# Editing a nanobody against echinozoan LAMTOR4

The site on late endosomal/lysosomal adaptor and MAPK and MTOR activator 4 (LAMTOR4), from Echinozoa, posed a mixed chemical problem. Hydrophobic side chains lay among charged and polar groups on helices, strands and loops, so a binder had to cover the former without stranding the latter. All structures and outcomes here were computed, and none was checked by experiment.

Target sequence: MSVPPHNLENVPDQLGYLVLNQEGAVLSSAGDLENDERTARILLNMVRLACKVRISEDKLDFFKRLSVIFDSFLYVATISNHRIYISKRKLMPKDPVQA

Starting nanobody (VHH): QVQLQESGGGLVQPGGSLRLSCAASGSISDILNMGWYRQTPGNQRELVATISFVPSIDYADSLKGRFTISRENAENTVYLQMNSLKPEDTAIYYCKYIISGYDDSGEKYWGQGTQVTVSS

A model of the two together, with the target as the first chain:
């Protein structure tokens, strides 16, 4: 059983994770993302596209986190230690605001 | 503390070439983005080229084809190869790095600049 990297320790409601190098090779995977090469490729492409975004007035600005949110789960991607870390987390639906 | 040191500037004739380098030293964590800017008197710094972590490269439209940005394997040095230089390329060239901070914030660092002069 592999120990998750420190960037992925104590992540609440984590369903799986993925660690990629700069070239996009999968260094580690677990849970829902274990051995899922198709999803890893898709998520890598999203991260690579986010790295090309030049929306800010400072065109060198860089994102802290990239989040993709679905009804019951989300992905969170960060870059640290020359690697791309992706966590899949359970998302509990919230009740609508009851005005 | 991070310090950036540009080198490679100087005087060159039109049509000539220069290679700028920018080395980062100090407490270097992850370099997220690197770029070159240039500035003429009375104007704001303008972006010349960028290279990101994954790496993604972009150039100012007017400079594509004449300038090439690259980085060293150690990822602490960025280069700008400038070919077919024109008098309008005369400027102070600055490197800029975005480096990950302790709280995952991107910290911005500028070099001191290197003068490029293209004179007929």

Numbering runs sequentially along each chain, not by an antibody scheme. Each round edited the working design, the best so far, and was compared with it.

## Round 1: F53N

Carrying F53N in CDR2, the binder was predicted to attach less firmly. Phe53 had packed against the target's Gln22, Ile79, His82 and Arg83, with a backbone hydrogen bond to Gln22. The variant could not be placed reliably, suggesting that a small amide was a poor substitute for the broad, nonpolar ring. The edit was dropped.

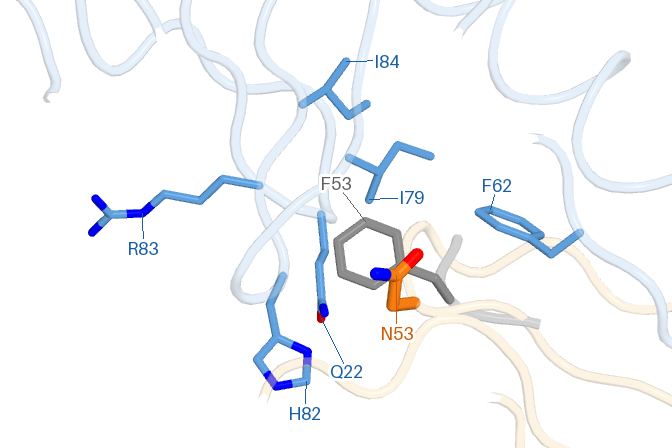
F53N near the target's Gln22, Ile79, His82 and Arg83, with the old side chain gray, the new one orange and target residues blue. Dashes in these pictures mark polar contacts in a single prediction; the discussion ignores those that don't recur across predictions.

## Round 2: S29R, N33E, K108E

Following S29R, N33E and K108E, the modelled complex was about equally stable. The pose shifted, and in CDR1 Arg29 grazed the target's His82, while Glu33 traded a backbone hydrogen bond to target Leu60 for a salt bridge with target Arg54. In CDR3, Glu108 lay against Leu60, where Lys108 had paired with the target's Asp58 and Asp61. Gains and losses may have cancelled, and the working design stood.

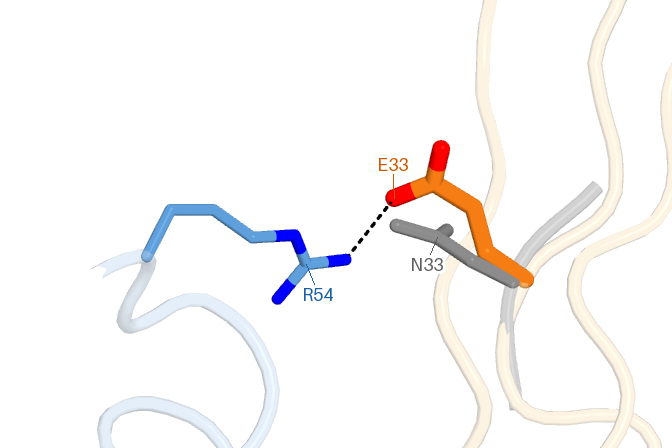
N33E beside target Arg54, with the old binder laid onto the new pose.

## Round 3: N33E, S52T

N33E with S52T was predicted to be detrimental to binding. The binder's Asn33 had held the backbone of target Leu60, and its Ser52 had brushed target Cys51. No dependable pose emerged, so the cause stayed unclear, and neither edit was kept.

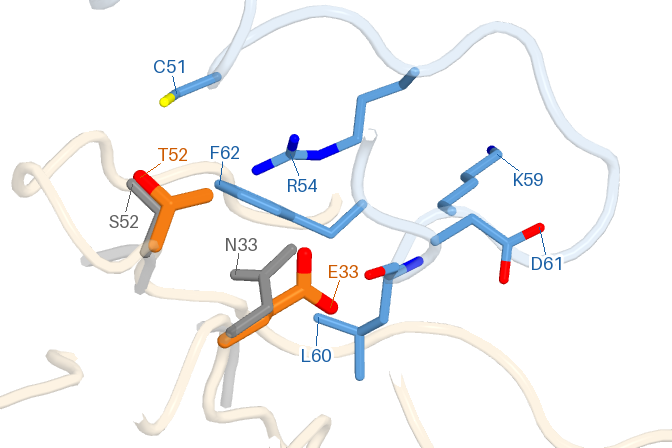
N33E and S52T near target Cys51, Arg54 and Leu60, with the variant laid onto the earlier pose.

## Round 4: S29R, M34S, G106I

With S29R, M34S and G106I, the binder was computed to bind much more tightly. Ser29 and Gly106 had made no lasting contact, but Arg29 now rested on the target's Ser80 and Asn81, and Ile106 on its Lys64. Binder position 34 only skimmed target Leu60, before and after. Longer side chains plausibly widened the interface, though their shares could not be separated here. This became the working design.

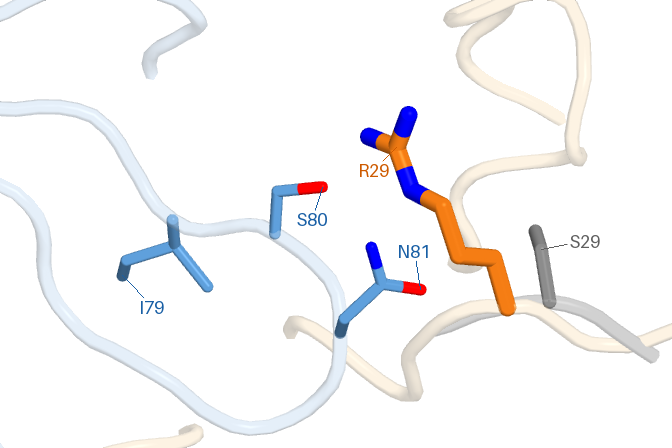
S29R beside target Ile79, Ser80 and Asn81.

## Round 5: R29V

R29V produced looser predicted binding. Val29 gained a backbone hydrogen bond to the target's His82 but gave up arginine's packing on Ser80 and Asn81, and the binder's Asp30 also lost its packing on Ser80. A short, branched side chain apparently lacked the reach for this polar patch. Arg29 stayed.

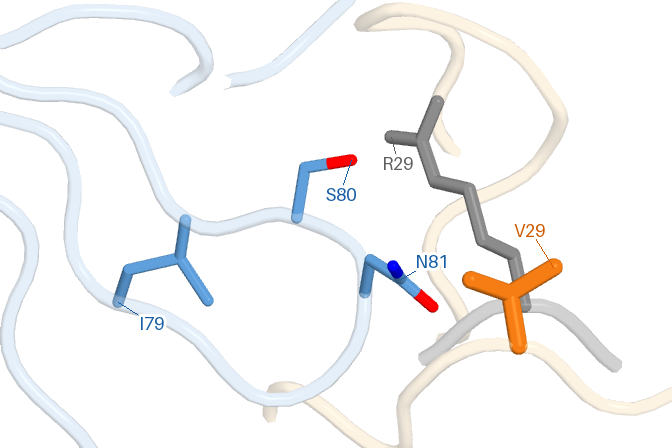
R29V beside target Ile79, Ser80 and Asn81.

## Round 6: D30S, N33L, D58Q

Carrying D30S, N33L and D58Q, the binder was expected to attach far less firmly. Its Asp30 had hydrogen-bonded to the backbone of target Asn81 and His82, its Asn33 to that of Leu60, and its Asp58 had paired with target Arg54. Losing these polar anchors together may explain why no convincing pose formed. The set was discarded.

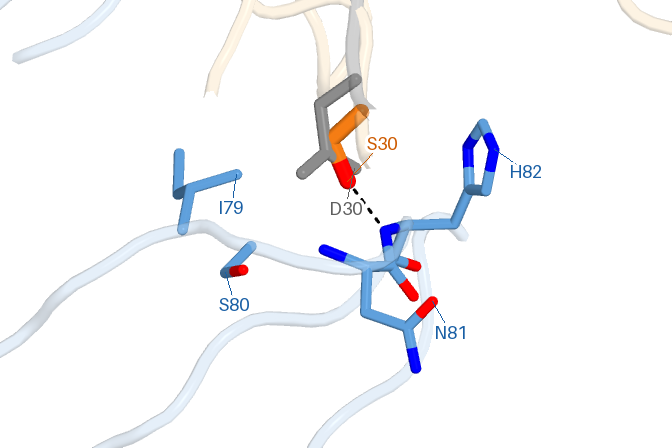
D30S near target Ser80, Asn81 and His82.

## Round 7: K108E

Following K108E, the predicted complex was more stable. This came despite the loss of Lys108's salt bridges to the target's Asp58 and Asp61, with Glu108 merely brushing Leu60. The binder's Asn33 and Tyr37 let go of Leu60, while CDR2 gained contacts: Val54 with target Leu44, Ser56 with target Arg48, and the binder's own Asp58 with target Lys52, as a salt bridge. The charge reversal may have let the binder sit more snugly against the helical residues. The edit was carried forward.

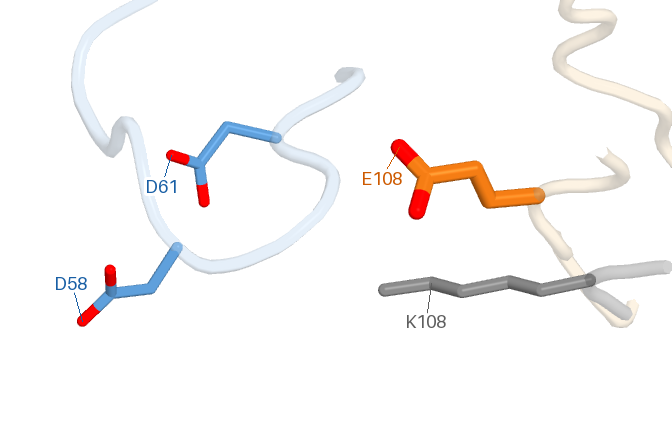
K108E near the target's Asp58 and Asp61.

## Round 8: N33E, E107K

N33E with E107K was predicted to be beneficial for binding. Asn33, by now only grazing target Cys51, became a glutamate that paired with target Arg54. Binder position 107 stayed at the fringe of target Leu60. The salt bridge was a plausible cause, but it was not isolated, and N33E had brought no net gain in its earlier combinations. Both edits joined the working design.

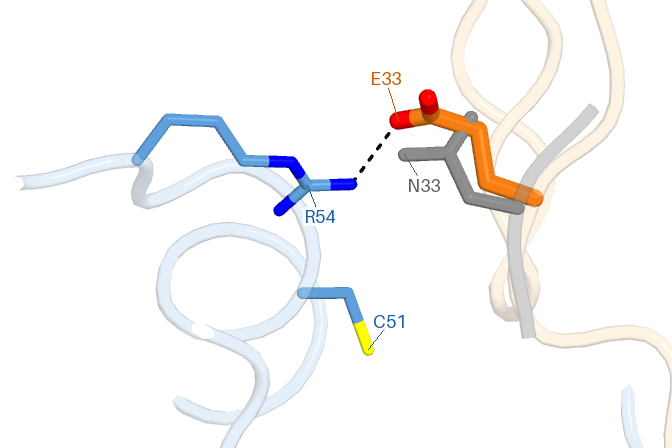
N33E beside target Cys51 and Arg54.

## Round 9: P55R, G101L, D104S

With P55R, G101L and D104S, modelled binding was much looser. Pro55 had touched the target only lightly, whereas Arg55 formed a salt bridge with its Glu23. Leu101, like the glycine, found no steady partner, and Ser104 kept the backbone hydrogen bond to target Lys64. However, binder Val54 and Ser56 lost their packing on target Leu44 and Arg48, respectively, perhaps because proline had shaped CDR2. None was retained.

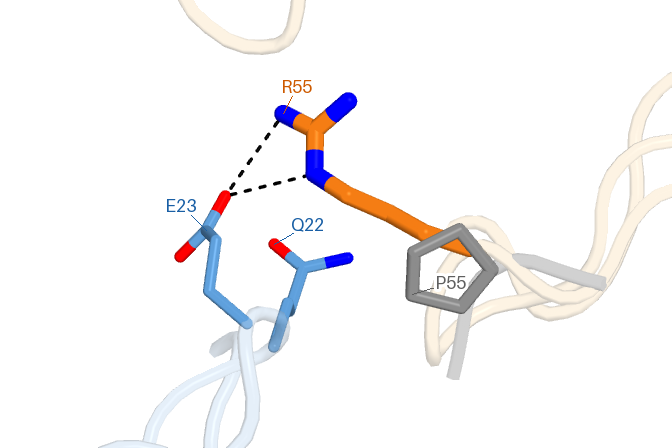
P55R beside target Gln22 and Glu23.

## Round 10: D30V, F53L

D30V and F53L together produced far looser predicted binding. Valine could not replace Asp30's side-chain hydrogen bonds to the target's Asn81 and His82 backbone. Leucine offered less surface than Phe53 had laid against target Gln22, Ile79, His82 and Ile84. The pose became uncertain, either edit could have been responsible, and both were dropped.

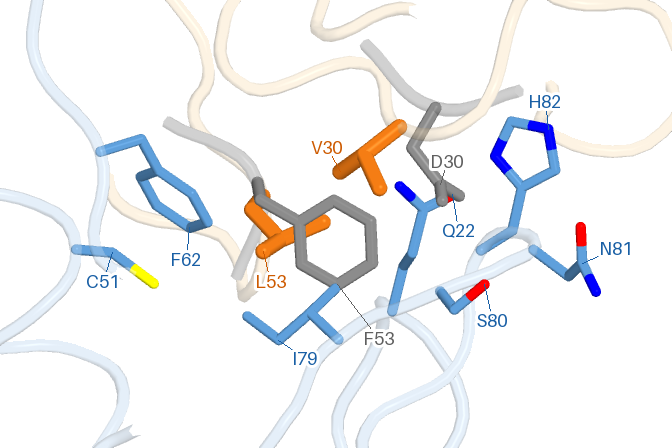
F53L and D30V near target Gln22, Ile79, Asn81 and His82.

## Round 11: D30N, S52E

Carrying D30N and S52E, the binder was computed to attach much less firmly. Asn30 kept the hydrogen bond to the target's Asn81 backbone but lost that to His82, consistent with an amide having fewer acceptor atoms than a carboxylate. The binder's Glu52, formerly a lightly touching serine, pressed on target Lys52, which lost its salt bridge with binder Asp58. Either disturbance could have mattered. The working design was unchanged.

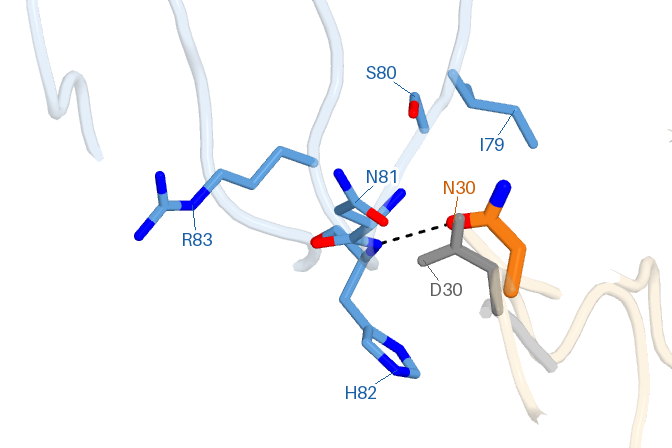
D30N beside target Ser80, Asn81 and His82.

## Round 12: R29T, D30L, E108L

Following R29T, D30L and E108L, the modelled complex was far less stable. Thr29 only grazed target His82, and Leu30 packed on target Ile79 and His82 without aspartate's hydrogen bonds. Leu108 stayed as peripheral as the glutamate, while binder Ile106 left target Lys64. Nonpolar packing seemed a poor exchange for CDR1's hold on Ser80 and Asn81 of the target. The edits were set aside.

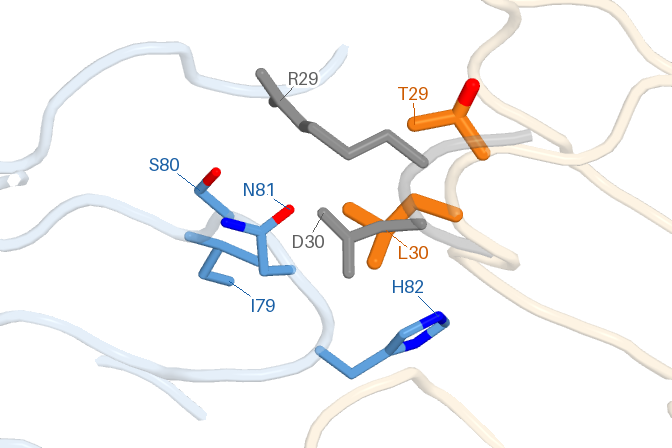
D30L and R29T beside target Ile79, Ser80, Asn81 and His82.

## Round 13: R29G, L32P, E33D

The combination of R29G, L32P and E33D was predicted to be highly detrimental to binding. Arg29 had covered target Ser80 and Asn81, Leu32 had packed on target Phe62, and Glu33 had reached target Arg54. All three side chains shrank, and glycine and proline may also have reshaped CDR1. No reliable pose remained to tell these effects apart, and nothing was kept.

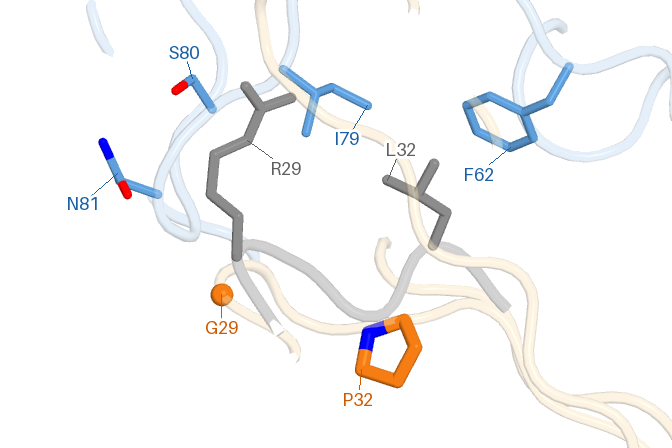
R29G and L32P near target Phe62, Ser80 and Asn81, with the variant laid onto the earlier pose.

## Round 14: R29S

With R29S, the binder was expected to bind more loosely. The restored serine only brushed the target's Asn81 and His82, where arginine had packed on Ser80 and Asn81. This isolated reversion supported a real contribution from arginine, probably through its length, so Arg29 was retained.

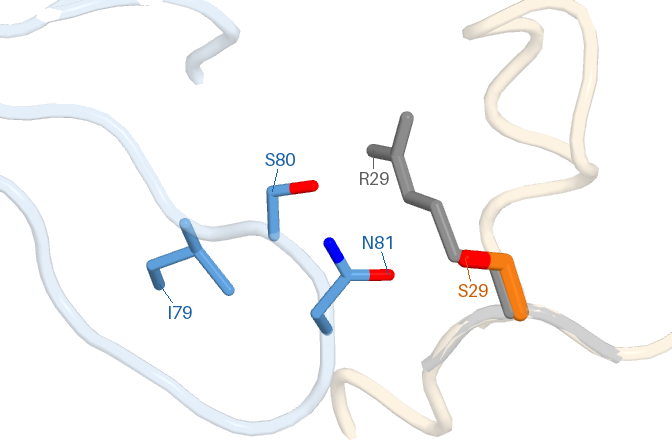
R29S beside target Ile79, Ser80 and Asn81.

## Round 15: F53V

F53V produced much looser predicted binding. Val53 still touched the target's Gln22 and Ile79, but lost His82, Ile84 and the backbone hydrogen bond to Gln22. Since valine is also hydrophobic, the ring's size and shape seemed to matter as well. Phe53 stayed.

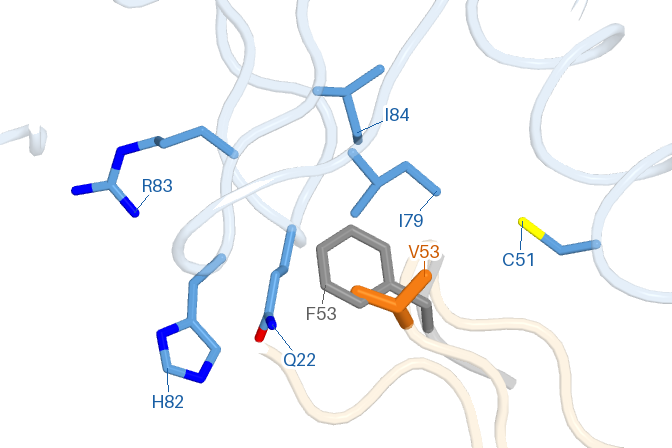
F53V among target Gln22, Ile79, His82 and Ile84.

## Round 16: L32R, V54I, P55I

Carrying L32R, V54I and P55I, the binder was predicted to attach far less firmly. Leu32 had lain on target Phe62, Val54 on target Leu44 and Arg48, and Pro55 at the interface's edge. The variant found no trustworthy placement. Charge beside Phe62 or a distorted CDR2 could have been responsible, and the edits were discarded.

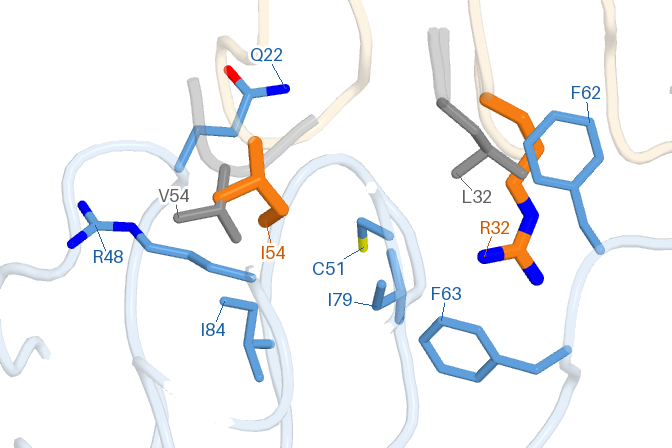
V54I and L32R near target Arg48, Cys51 and Phe62.

## The resulting design

The best design came from round 8 and carried S29R, N33E, M34S, G106I, E107K and K108E. Its interface was modelled with confidence, and its predicted binding far exceeded the starting nanobody's.

Final sequence: QVQLQESGGGLVQPGGSLRLSCAASGSIRDILESGWYRQTPGNQRELVATISFVPSIDYADSLKGRFTISRENAENTVYLQMNSLKPEDTAIYYCKYIISGYDDSIKEYWGQGTQVTVSS

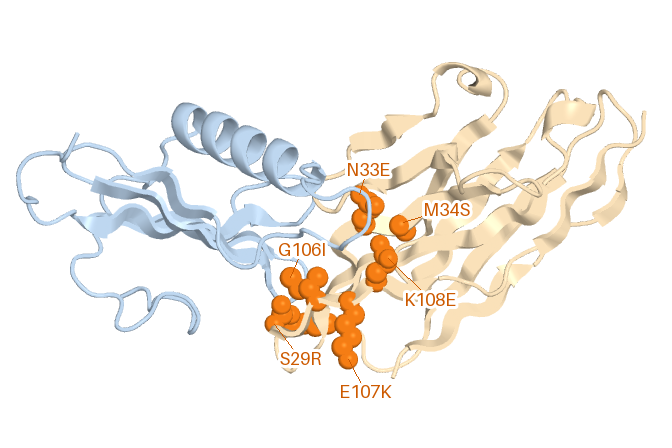
The whole final complex, with the target pale blue, the binder pale orange and side chains that differ from the start as orange spheres.

## What this target wants from a binder

The predictions favored a large aromatic at binder position 53, against target Gln22, Ile79, His82 and Ile84, and a long arginine at 29, over target Ser80 and Asn81. They also favored glutamate over lysine at 108, apparently indirectly. Single edits supported all three preferences.

Evidence from combined edits pointed to aspartate at binder position 30, accepting hydrogen bonds from the target's Asn81 and His82 backbone, and to acids at 33 and 58, facing target Arg54 and Lys52. Nonpolar binder residues completed the modelled interface: Leu32 on target Phe62, Val54 on Leu44 and Arg48, Ile98 on Leu60, and Ile106 on Phe62 and Lys64.

The predictions argued against shrinking binder positions 29 or 53 and, less directly, against replacing Asp30 or Pro55 or enlarging Ser52. Salt bridges alone were a poor guide, since predicted binding improved in a round that broke some and fell in one that added another.